# Fitting a minibinder to the helical face of SlyA

A tryptophan sits on a helical face of SlyA, a transcriptional regulator from Planctomycetaceae, with an arginine about a turn farther along the same helix. An 84-residue minibinder is modelled against this surface.

Target sequence: MLEHEFEESLGFWVFTAAHSIETAMNEELAAVGITFRQCQILACLAIHGEVVQNELADHLRVEPSSIVRILDRMERDGWIVRESDPDDRRRKIVRPTPQVEPIWRTIRTQGMSVKQRALEGIPEEAIPVVLNALRRLSENLSRDGSLPMNYSKVLGTPVTTEK

Starting binder: QPPSFLTTEELRWLFMAIYFFGGDEEEVKALAKAIRNIAKGDEESLEAALEALEELAKSDDEDIKFIAEILLSAVLRARRRRRR

All structures and binding effects here are computed predictions, not experimental findings.

The tryptophan is the target's W104 and the arginine its R108. The binder's first helix presents F15, M16, Y19 and F20 to this region, and the loop after it passes R108. Each candidate adds substitutions to the running best binder.

## 1. P3K and G23E

The binder's P3, in the N-terminal loop, has no steady contact. G23, in the loop after helix 1, hydrogen-bonds through its backbone to the target's R108. If both substitutions are applied, predicted binding goes up sharply, and this becomes the running best.

E23 keeps that bond, rests against the target's M112 and forms a salt bridge with K115, while the binder's E25 picks up the target's R105. K3 touches nothing steadily. Acid meeting a basic patch is the likely explanation, though neither substitution is tested alone.

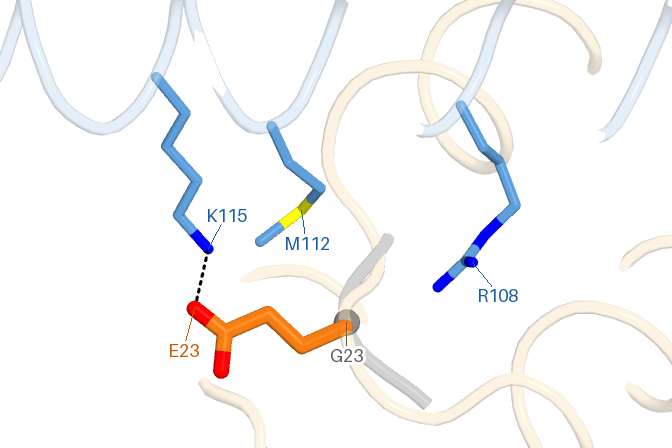
G23E beside the target's R108, M112 and K115, with the old side chain gray, the new one orange and target residues blue. In every panel, a dashed line is a polar contact in that particular model; the text follows the consensus of the predictions, so the two can differ.

## 2. L14Y and F15W

In helix 1, L14 touches the target's L147, and F15 lies against A43, A46, I47 and W104. The variant is predicted to associate about as readily as the running best, which stays.

Both larger rings keep the same partners. The pose shifts, bringing the binder's L11 onto the target's I47 but breaking the salt bridge from binder E69 to target R135. The extra bulk seems tolerated without net benefit.

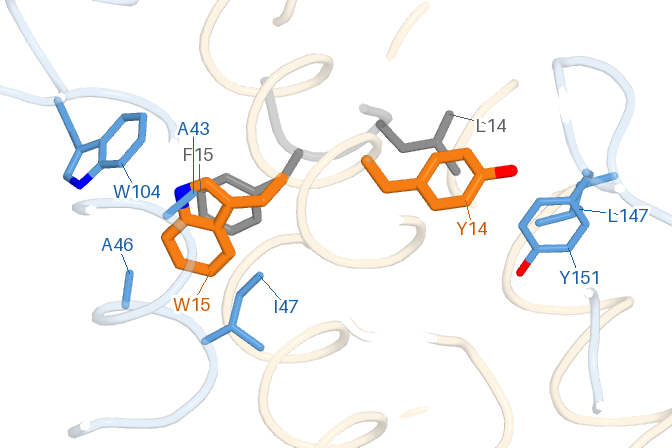
F15W and L14Y with the target's A43, A46, I47, W104 and L147.

## 3. W13H and G22A

W13, in helix 1, grazes the target's L155, and the backbone of loop residue G22 hydrogen-bonds to R108. The model reports severely impaired binding, and the pair is dropped.

No reliable pose emerges, so there are no new contacts to read. Glycine allows backbone angles that alanine resists, and histidine offers less nonpolar surface than tryptophan. Either could matter.

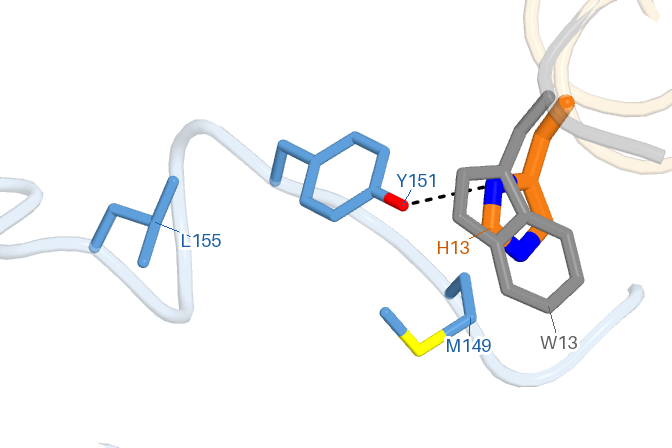
W13H near the target's M149, Y151 and L155.

## 4. W13H and F15W

Both sit in helix 1, W13 brushing the target's L155 and F15 meeting A43, A46, I47 and W104. With these applied, predicted binding goes down, and the running best stands.

W15 keeps its partners, H13 makes no steady contact, and the E69 bridge to the target's R135 is lost again. Since F15W was tolerated alongside L14Y, suspicion falls on the smaller, more polar histidine.

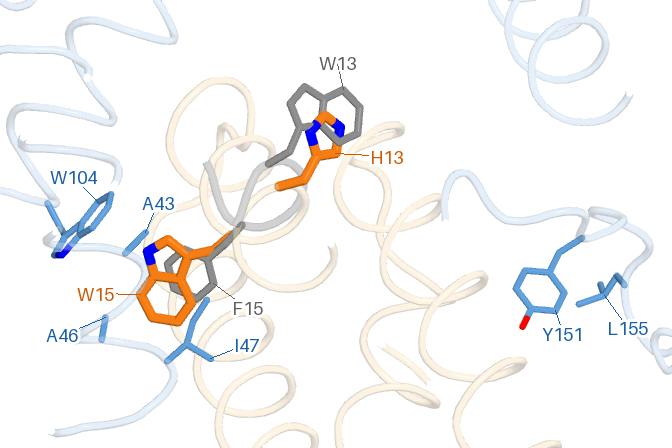
F15W and W13H with the target's A43, I47, W104, Y151 and L155.

## 5. E23R and A74S

Loop residue E23 engages the target's R108, M112 and K115, while A74 in helix 4 just reaches G145. This variant is expected to associate far less readily and is set aside.

The model cannot place it with confidence. Reversing a charge beside the target's lysine and arginine plausibly turns attraction into repulsion, although the serine may contribute.

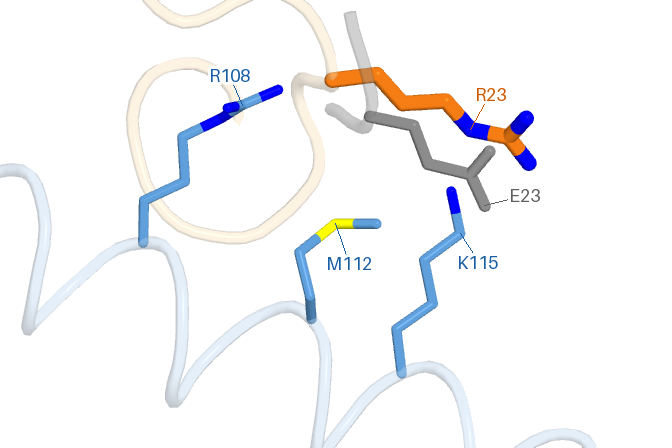
E23R beside the target's R108, M112 and K115.

## 6. E9V and G22D

E9, in helix 1, lightly touches the target's R61, and G22 makes its loop backbone bond to R108. The prediction is greatly impaired binding, so neither is kept.

The pose is again unresolved. An acid near R108 might look attractive, but this loop may need glycine's flexibility more. Valine also removes a charge near R61 and is a poorer helix former.

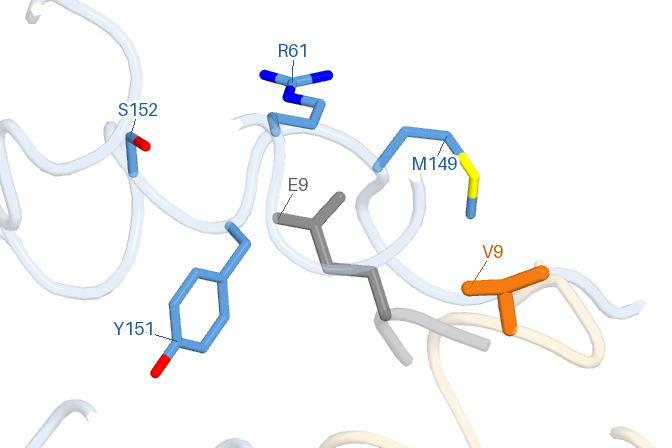
E9V, laid onto the earlier design's pose, near the target's R61, M149 and Y151.

## 7. R12Y and E23M

R12 lies along the target's Q40, A43, C44 and L60 from helix 1, and loop residue E23 pairs with K115. If both are replaced, computed binding falls steeply, and the candidate is discarded.

No dependable complex is found. Methionine cannot form the salt bridge, and a rigid tyrosine ring may fit poorly where arginine could bend.

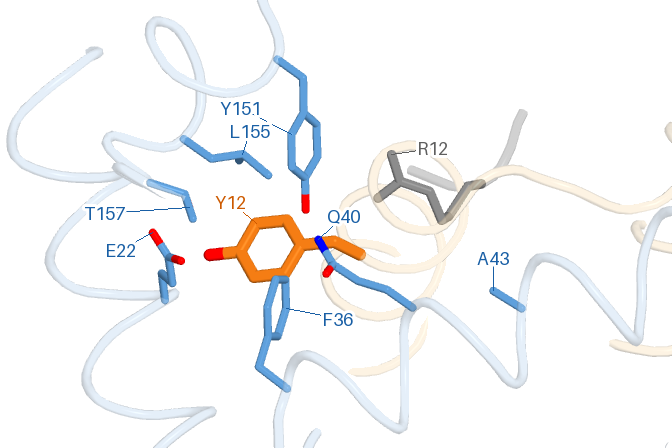
R12Y, laid onto the earlier design's pose, near the target's F36, Q40, A43 and Y151.

## 8. G22A, E25D and I70V

G22 bonds from the loop to the target's R108, E25 in helix 2 pairs with R105, and I70 in helix 4 touches R135. The modelled variant associates far less readily, leaving the running best in place.

Its position on the target is uncertain. Every replacement of G22 has ended this way, which suggests a backbone requirement, but the two shortened side chains could share the blame.

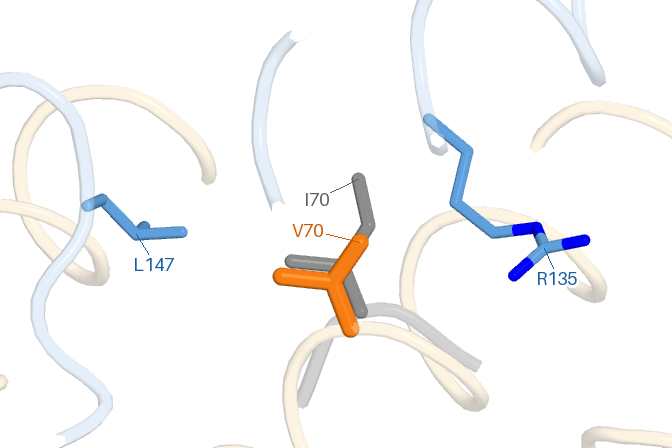
I70V, laid onto the earlier design's pose, with the target's R135 and L147.

## 9. Y19F and R81M

Y19 in helix 1 lies against the target's W104 and R108, and R81 in helix 4 touches D144. The model gives markedly impaired binding, and the pair is rejected.

F19 retains only W104, and M81 has no steady partner. The pose shifts, separating binder T8 from target H59 and binder E10 from target L147. Losing either the reach to R108 or the positive charge near D144 could be responsible.

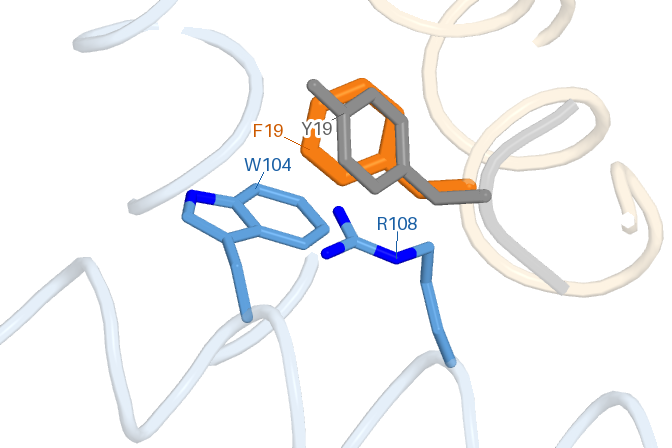
Y19F beside the target's W104 and R108.

## 10. F66Y and R77N

Along helix 4, F66 rests on the target's L131 and R135, and R77 on G145. Applying both sends predicted binding well down, so the running best is unchanged.

Y66 keeps R135 but leaves L131, N77 loses steady contact, and the binder's E25 parts from the target's R105. A hydroxyl may be unwelcome beside leucine, and asparagine may simply be too short.

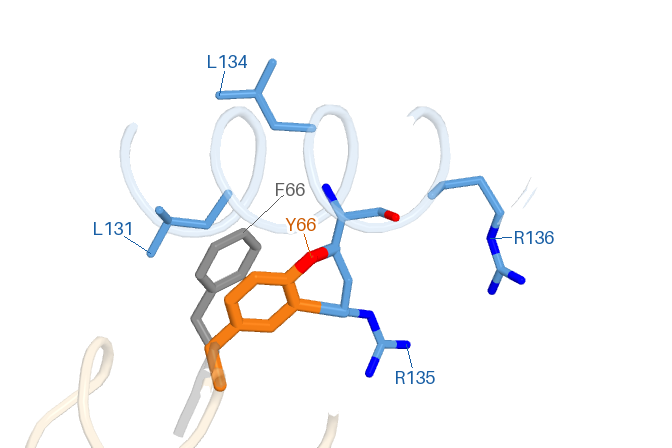
F66Y among the target's L131, L134, R135 and R136.

## 11. F5M and E10Q

F5, in the N-terminal loop, has no steady partner. E10 in helix 1 hydrogen-bonds to the backbone of the target's L147 and nestles against L147 and M149. The variant is predicted to associate less readily and is not retained.

Q10 keeps the hydrogen bond but loses the packing, and M5 stays out of contact. That lost packing may matter, though the contacts do not explain why so similar a shape gives it up.

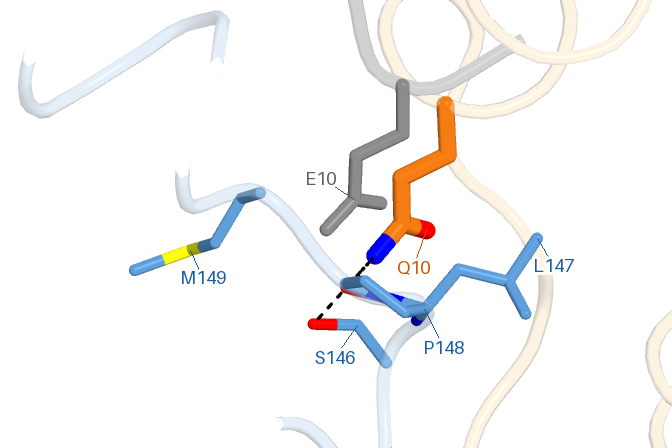
E10Q beside the target's S146, L147, P148 and M149.

## 12. E9Y, F15R and R36K

In helix 1, E9 skims the target's R61 and F15 covers A43, A46, I47 and W104. R36 in helix 2 also touches A46 and I47. The computed result is badly impaired binding, and all three are dropped.

No convincing pose remains. Putting a charge into the nonpolar patch around position 15 is the likeliest cause, though it is not isolated.

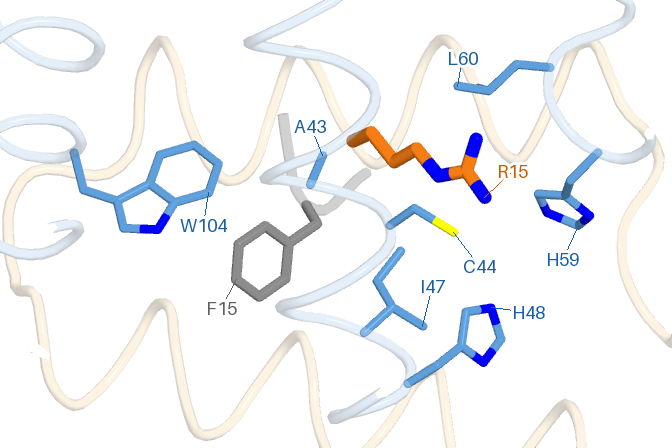
F15R among the target's A43, C44, I47 and W104.

## 13. R12V, L14Y and F20M

All lie in helix 1. R12 touches the target's Q40, A43, C44 and L60, and L14 touches L147. F20 meets M25 and I107, with a backbone hydrogen bond to M112. With these substitutions, predicted binding goes up, giving a new running best.

V12 keeps all of arginine's partners, suggesting that charge is unnecessary there. M20 keeps its own and adds the target's F36 and G111, perhaps because a flexible chain fits this recess better. Y14 has no steady contact. The binder's T8 gains a hydrogen bond to the target's H48, while the E25 bridge to R105 goes. The credit cannot be divided.

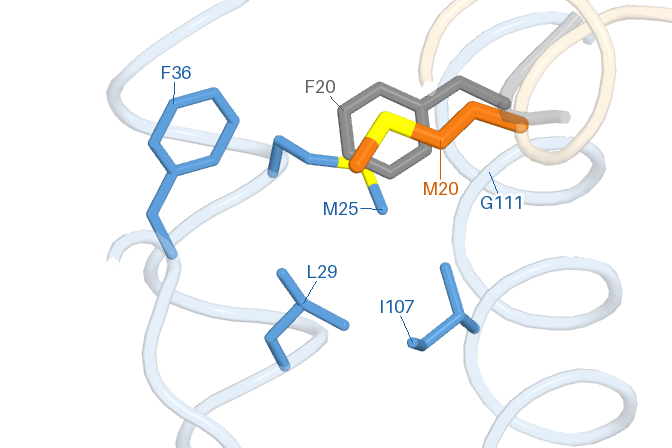
F20M among the target's M25, L29, F36, I107 and G111.

## 14. Y19P and L76E

Y19 in helix 1 now touches just the target's W104, and L76 in helix 4 has no steady contact. The variant is expected to associate less readily than the running best and is passed over.

P19 still meets W104 and E76 finds no partner, but the binder's V12 loses the target's A43 and L60, and F21 loses G111. Proline lacks the backbone NH that a helix uses, so it may distort this stretch.

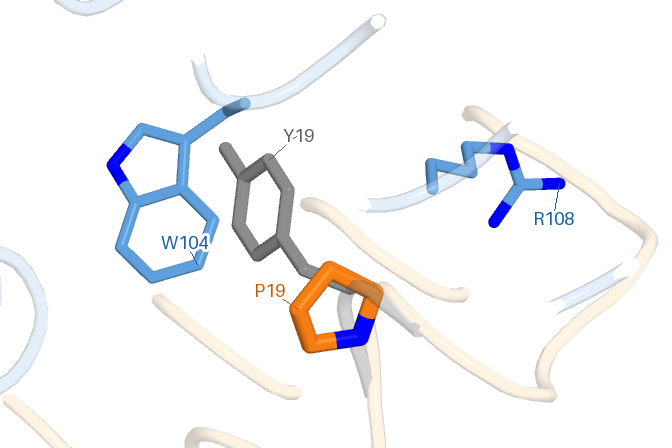
Y19P beside the target's W104 and R108.

## 15. E69D and I70V

Neither of these helix 4 residues steadily touches the target in the running best. The model reports essentially unaltered binding, and they are not carried forward.

D69 grazes the target's R135, V70 meets L147, and the binder's Y19 regains R108, all without a clear gain. The tolerance of valine here points toward G22A or E25D as the trouble in candidate 8, although the background differs.

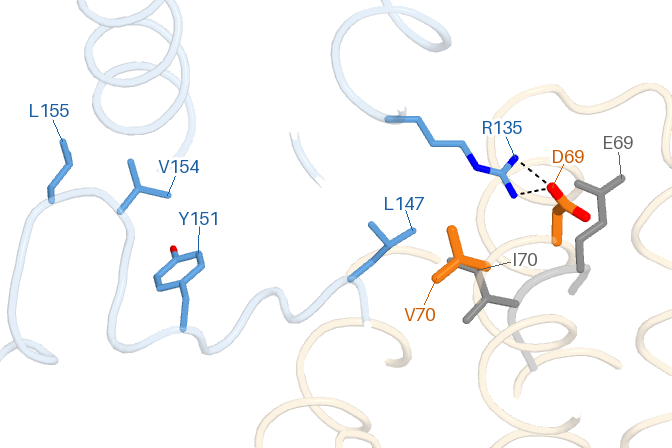
I70V and E69D near the target's R135, L147 and Y151.

## 16. T8S and Y19M

In helix 1, T8 hydrogen-bonds to the target's H48 and touches H59, while Y19 rests on W104. If both are substituted, predicted binding rises, and this becomes the running best.

S8 hydrogen-bonds to both histidines, and the binder's E9 gains a backbone bond to H59. M19 spans W104 and R108 and bonds to R108 through its backbone. A few nonpolar contacts are traded elsewhere. Serine may let the helix start sit closer, while methionine makes a contact with R108 that neither phenylalanine nor proline made. Either or both may explain the gain.

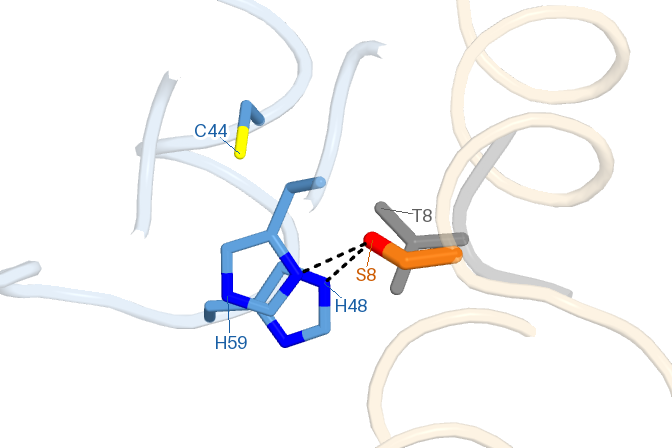
T8S beside the target's C44, H48 and H59.

## 17. W13H, E25D and A74G

W13 in helix 1 now sits among the target's F36, Y151, S152 and L155. E25 in helix 2 grazes R108, and A74 in helix 4 has no steady contact. The variant is predicted to associate far less readily and is dropped.

It has no trustworthy pose. Histidine probably underfills the tryptophan's site, consistent with its earlier showings, and aspartate and glycine may also weaken their helices.

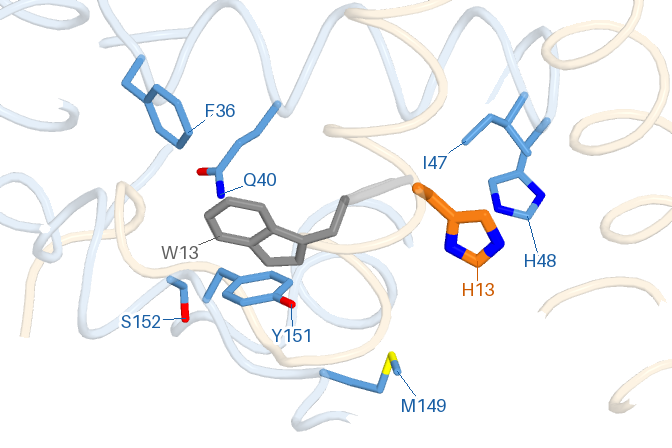
W13H, laid onto the earlier design's pose, near the target's F36, Y151 and S152.

## What the target asks of a binder

The best design overall is candidate 16, carrying P3K, T8S, R12V, L14Y, Y19M, F20M and G23E. Its modelled interface is confident, and its predicted binding is far better than the start's.

Final binder: QPKSFLTSEELVWYFMAIMMFGEDEEEVKALAKAIRNIAKGDEESLEAALEALEELAKSDDEDIKFIAEILLSAVLRARRRRRR

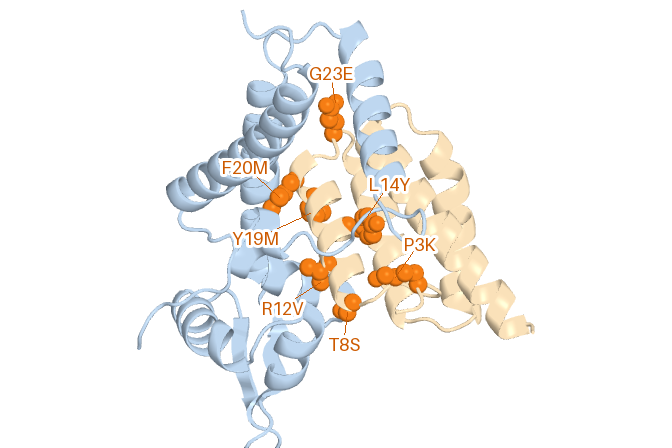
The final complex, with the target pale blue, the binder pale orange and side chains that differ from the start as orange spheres.

The predictions favor a largely nonpolar face on binder helix 1. They support compact V12 against the target's C44, I47 and L60, W13 by F36 and Y151, and an aromatic residue at 15 against A43, I47 and W104. M16, never varied, lies by F36 and C39. Flexible methionines suit position 19, across the target's W104 and R108, and position 20, by M25 and I107.

At the edges, they favor a small hydroxyl at binder position 8 for the target's H48 and H59, glycine at 22 beside R108, and glutamate at 23 for K115. The binder's E9 and E10, and F66, R77 and R81 in helix 4, are best retained.

They disfavor histidine at 13, a charge at 15, proline at 19, a side chain at 22 and loss of the acid at 23. Because substitutions always came in groups, each preference is an inference, firmest at 13, 22 and 23, where the pattern repeats.